Scientist: What surface does this antibody Fv cover?

Colleague: An acidic, largely helical patch on a DUF2789 domain-containing protein from Gammaproteobacteria. All structures and binding effects here are computed predictions, not measurements.

Scientist: The target is: MEIHAHHPMQELFAQLGLNNSPAAIDRFIRTHQLRKEDGELYRAIFWTPAQAQLIKQAIDADSDWSESVDELDVLLRR

The starting Fv, numbered sequentially along each chain, is: VH: QVQLQESGPGLVKPSETLSLTCTVSGFSVKSRRIHWVRQAPGKGLEWLGVIFSNGKAYYNTPFTSRLTISVDTSKNQFSLKLSSVTAADTAVYYCARLELLAFDHWGQGTLVTVSS VL: EIVLTQSPDFQSVTPKEKVTITCRASQSVSVYLHWYQQKPDQSPKLLIKHINERFSGIPSRFSGSGSGTDFTLTINSLEAEDAATYYCQQRYDKPVTFGQGTKLEIK

What about heavy-chain L100A with light-chain V31S and Y32H?

Colleague: The leucine touches target Asp70, Asp73 and Val74, the valine Leu75 and Arg78, and the tyrosine Glu71, Val74 and Leu75. This variant is predicted to be very harmful. No reliable pose emerges, perhaps because nonpolar contact shrinks.

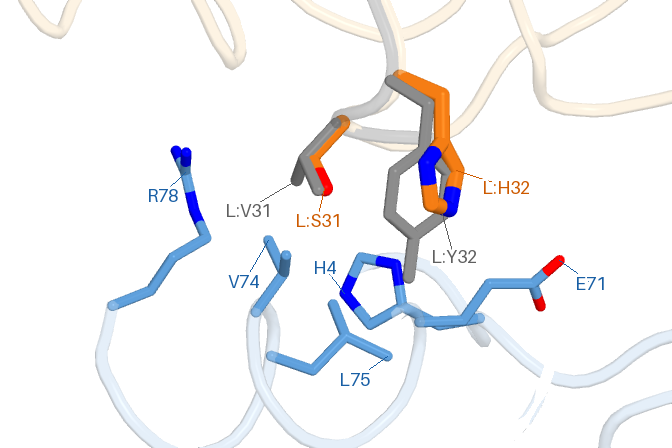
Light-chain Y32H and V31S overlaid on the starting pose (old gray, new orange), near target Glu71, Leu75 and Arg78 (blue). In every panel, a dashed line is a polar contact in that particular model; a bond that most other predictions lack is treated as absent in the text.

Scientist: Heavy-chain Y58M with light-chain Y32M?

Colleague: These tyrosines hydrogen-bond to target Asp64 and the Glu71 backbone, respectively. Replacing both is predicted to be very harmful. Docking becomes uncertain, possibly for want of their rings.

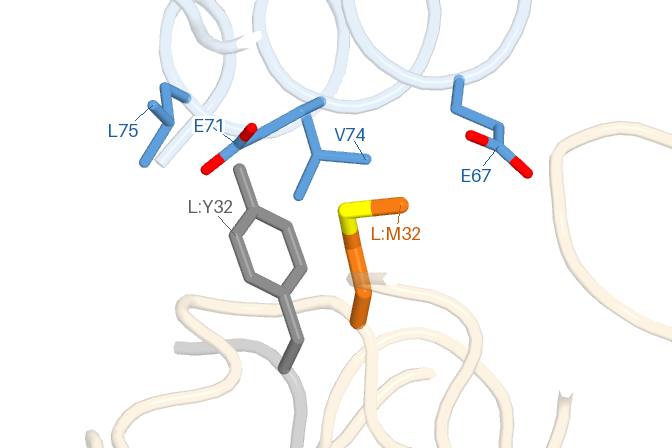
Light-chain Y32M near target Glu71 and Val74.

Scientist: Heavy-chain F52K with light-chain S30H and V31Y?

Colleague: The phenylalanine lies against target Ser63, Asp64 and Glu67; the other two sit by Leu75. The prediction is very harmful, with no dependable structure to explain why.

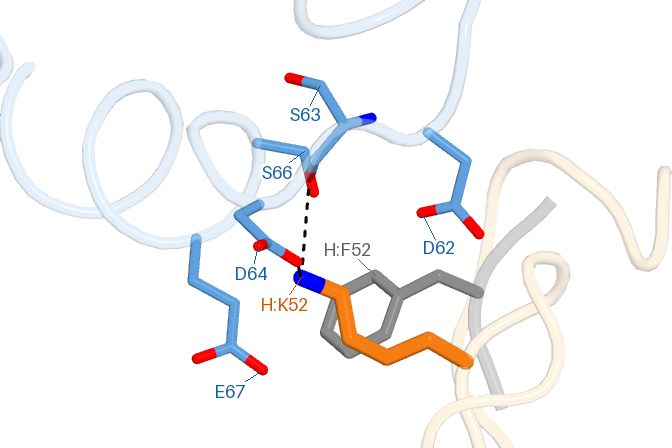
Heavy-chain F52K near target Asp64 and Glu67.

Scientist: Heavy-chain F52H with light-chain V31I and Y32N?

Colleague: The originals cover target residues from Ser63 to Arg78. The set is predicted to be harmful. Placement is unresolved, and lost aromatic packing may contribute.

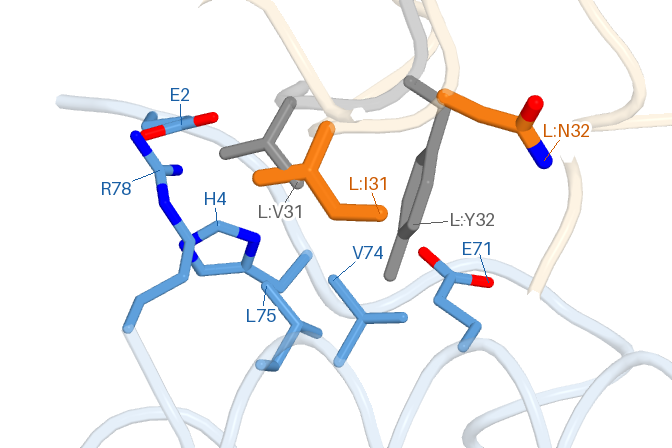
Light-chain V31I and Y32N near target Val74 and Leu75.

Scientist: Heavy-chain L101D with light-chain R91G and Y92R?

Colleague: The leucine meets target Asp70 and Glu71, the arginine pairs with Glu67 and Glu71, and the tyrosine touches His6. This is predicted to be very harmful. The pose is uncertain, but repulsion from the target's acids is plausible.

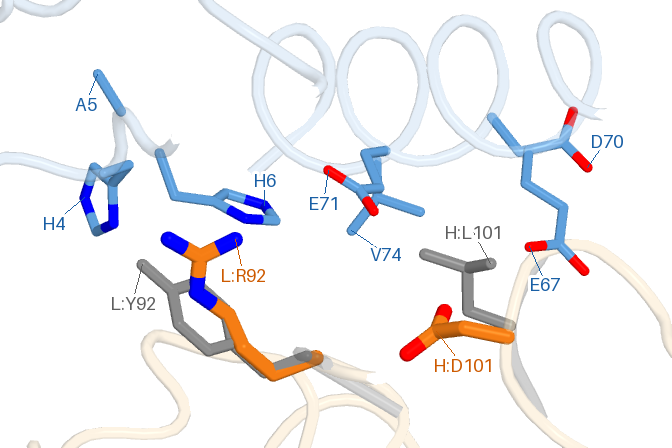
Heavy-chain L101D and light-chain Y92R overlaid near target His6, Asp70 and Glu71.

Scientist: Just heavy-chain F52H and light-chain Y32N?

Colleague: The original rings rest on target Glu67 and Val74, among others. The pair is predicted to be harmful, with no settled pose, so the earlier setback does not require light-chain V31I.

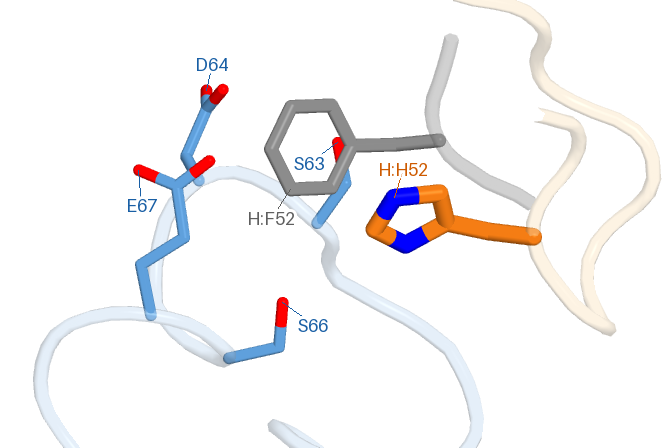
Heavy-chain F52H near target Ser63 and Glu67.

Scientist: Heavy-chain S53D and N54D with light-chain S30F?

Colleague: The first two positions border target Asp62; the third grazes Leu75. Together they are predicted to be very harmful. No clear pose forms, perhaps because acids now face an acidic loop.

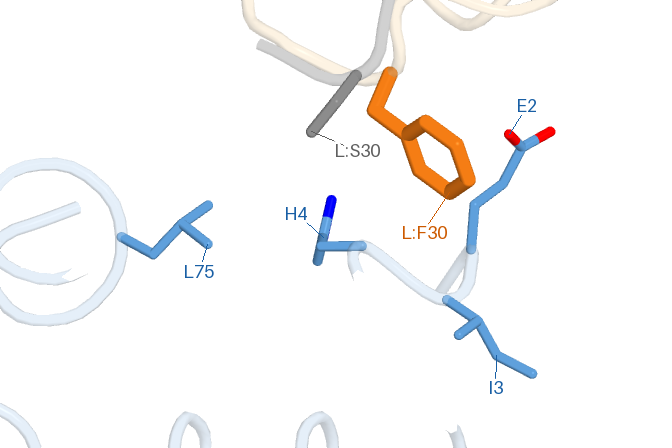
Light-chain S30F overlaid near target His4 and Leu75.

Scientist: Heavy-chain F52Y, N54L and L101R?

Colleague: The first two positions share target Ser63, while the leucine meets Asp70 and Glu71. This variant is predicted to be very harmful, and its geometry is too uncertain to assign blame.

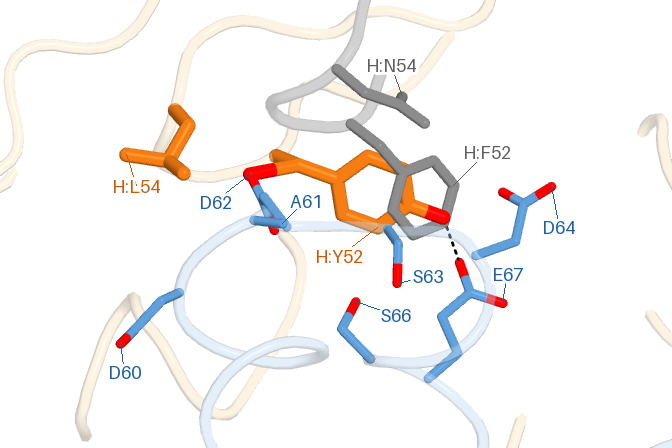
Heavy-chain F52Y and N54L near target Asp62 and Ser63.

Scientist: Heavy-chain F52H with light-chain Y92S?

Colleague: The phenylalanine covers target Ser63, Asp64 and Glu67, the tyrosine His6. These substitutions are predicted to be harmless but no gain, so the parent sequence stays. The new histidine touches target Asp62 and hydrogen-bonds to Glu67, while the serine grazes His6. That tolerance suggests light-chain Y32N drives the harm in its variants.

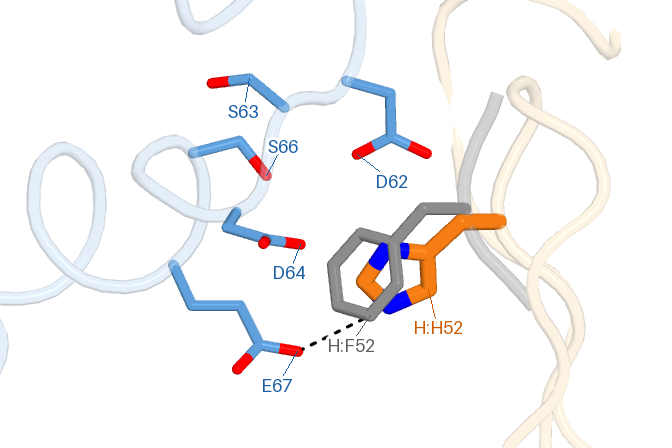
Heavy-chain F52H near target Asp62 and Glu67.

Scientist: Heavy-chain L98D with light-chain D93N?

Colleague: The leucine only brushes target Glu67, and the light-chain aspartate has no steady contact. The pair is predicted to be very helpful and enters the parent sequence. Heavy-chain Arg33 gains contacts with target Ser66 and Glu67, and the asparagine grazes His6. Yet heavy-chain Asp98 sits near like charges on target Glu67 and Asp70, so the contacts explain this poorly.

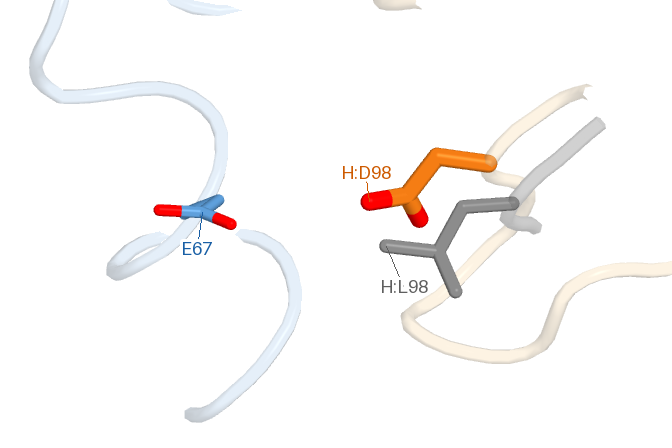
Heavy-chain L98D near target Glu67.

Scientist: Heavy-chain S31I and I34M with light-chain Y32F?

Colleague: The serine skims target Ile59 and Asp62, the isoleucine has no steady contact, and the tyrosine hydrogen-bonds to the Glu71 backbone. Predicted to be helpful, all three carry forward. Neither new heavy-chain residue holds the target, but the phenylalanine still covers Glu71 and Val74, suggesting the hydroxyl is dispensable. No substitution earns sole credit.

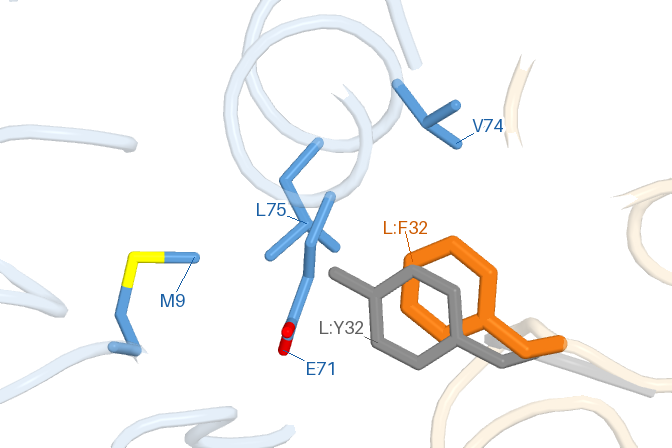
Light-chain Y32F near target Glu71 and Val74.

Scientist: Heavy-chain L101R with light-chain S30D?

Colleague: The leucine lies against target Glu67, Asp70 and Glu71; the serine grazes His4 and Leu75. The change is predicted to be harmful despite new salt bridges to target Glu71 and Arg78. These may not repay the cost of shedding water, and light-chain His50 loses its hydrogen bond to target Arg78.

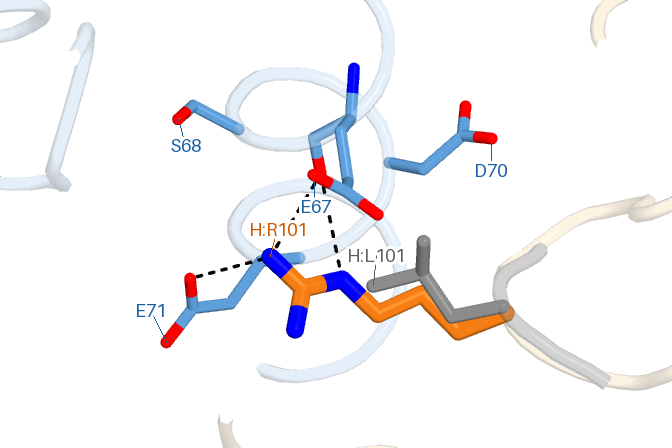
Heavy-chain L101R near target Glu67 and Glu71.

Scientist: Heavy-chain F52Y with light-chain V31T and Y92I?

Colleague: The originals touch target Asp64, Leu75 and His6, respectively, among others. This is predicted to be very harmful. Those three contacts disappear, probably outweighing the new tyrosine's hydrogen bond to target Glu67.

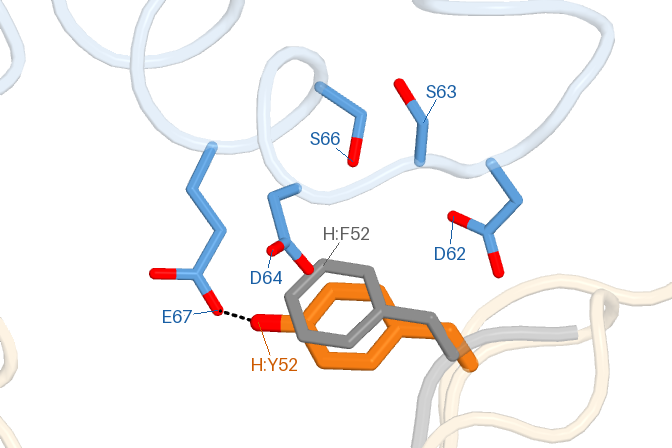
Heavy-chain F52Y near target Asp64 and Glu67.

Scientist: Heavy-chain S53A and L101W with light-chain R91S?

Colleague: The serine hydrogen-bonds to target Asp62, the leucine covers Asp70 and its neighbors, and the arginine pairs with Glu67. The prediction is very harmful, with docking unresolved. Lost polar bonds or added bulk could be responsible.

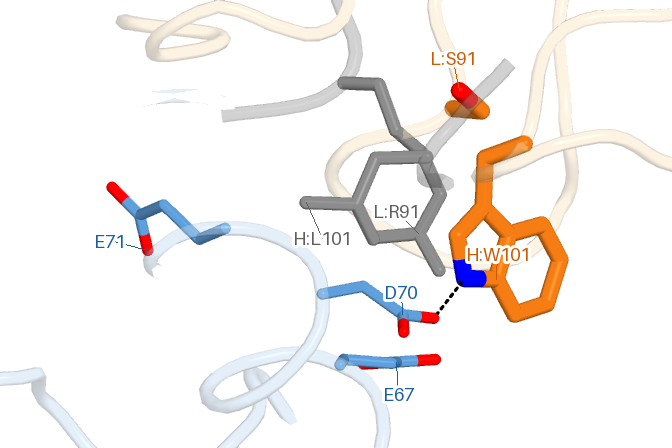
Heavy-chain L101W and light-chain R91S near target Glu67, Asp70 and Glu71.

Scientist: Heavy-chain R33G and Y58A?

Colleague: The arginine forms a salt bridge with target Asp70 and also contacts Asp62, Ser66 and Glu67; the tyrosine holds Asp64. Trimming both is predicted to be very harmful. No convincing pose remains, probably because neither replacement can reach across.

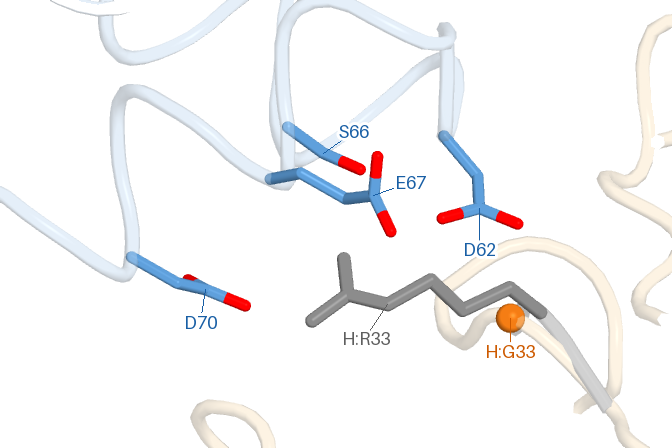
Heavy-chain R33G overlaid near target Ser66 and Asp70.

Scientist: Heavy-chain R33K and L100H with light-chain N52D?

Colleague: The arginine and leucine share target Asp70, and the asparagine brushes Arg78. The variant is predicted to be harmless, leaving the parent sequence unchanged. The lysine pairs with target Asp62, the histidine hydrogen-bonds to Asp73, and the aspartate pairs with Arg78, perhaps offsetting lost packing at Ser63 and Asp64.

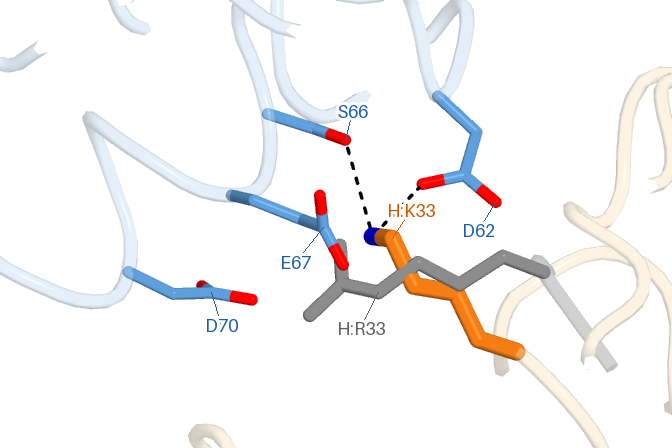
Heavy-chain R33K near target Asp62 and Ser66.

Scientist: Heavy-chain Y58R with light-chain S28N?

Colleague: The tyrosine rests on and hydrogen-bonds to target Asp64; the serine has no steady partner. This pair is predicted to be very harmful. The pose shifts and neither newcomer makes lasting contact, which points toward the lost tyrosine.

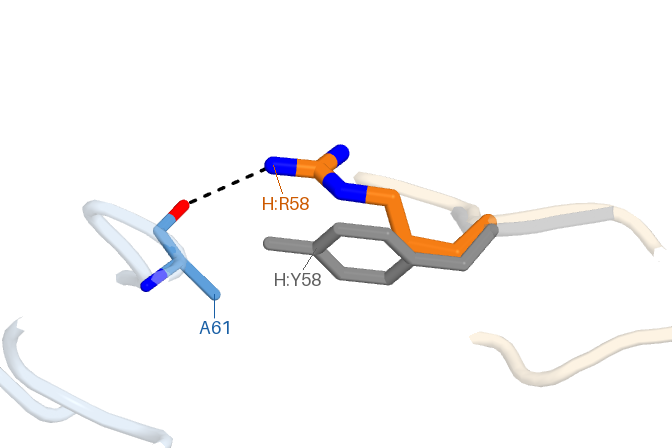
Heavy-chain Y58R near target Ala61, with the old binder overlaid on the new pose.

Scientist: Heavy-chain S53Y with light-chain S30Y and E53H?

Colleague: In order, the originals hydrogen-bond to target Asp62, graze His4 and pair with Lys36. Replacing them is predicted to be harmful. Light-chain Tyr30 gains packing against target Ile3 and His4, but losing the Lys36 salt bridge and a side-chain hydrogen bond to Asp62 may cost more.

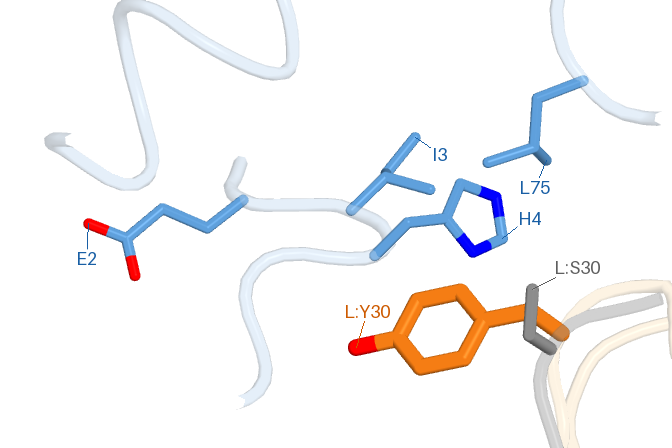
Light-chain S30Y near target Ile3 and His4.

Scientist: Which design is best overall?

Colleague: The one with heavy-chain S31I, I34M and L98D plus light-chain Y32F and D93N. It is predicted to be far better than the start, with a confidently modeled interface: VH: QVQLQESGPGLVKPSETLSLTCTVSGFSVKIRRMHWVRQAPGKGLEWLGVIFSNGKAYYNTPFTSRLTISVDTSKNQFSLKLSSVTAADTAVYYCARDELLAFDHWGQGTLVTVSS VL: EIVLTQSPDFQSVTPKEKVTITCRASQSVSVFLHWYQQKPDQSPKLLIKHINERFSGIPSRFSGSGSGTDFTLTINSLEAEDAATYYCQQRYNKPVTFGQGTKLEIK

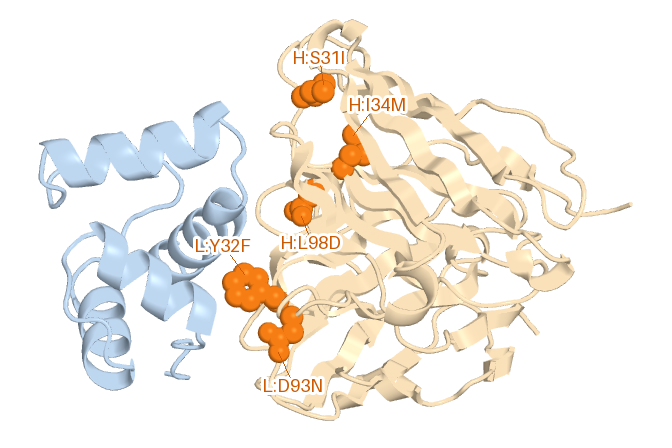
The final complex, target pale blue and binder pale orange, with substituted side chains as orange spheres.

Scientist: What does this target want from a binder?

Colleague: The predictions favor positive side chains at heavy-chain 33 and light-chain 91, facing the target's acids, and an acid at light-chain 53 for target Lys36. Around target Asp62 to Asp64, they favor heavy-chain Phe52 (or histidine), Ser53 and Tyr58. Along the helix, they favor nonpolar cover from heavy-chain Leu100 and Leu101 and light-chain Val31 and Phe32. Heavy-chain Asp98 and light-chain Asn93 are favored as a pair, for unclear reasons.

They disfavor variants that strip those anchors, put acids beside target Asp62, or add charge or bulk at heavy-chain 101, although grouped substitutions make each rule an inference. Even on this acidic surface, extra salt bridges do not guarantee better predicted binding.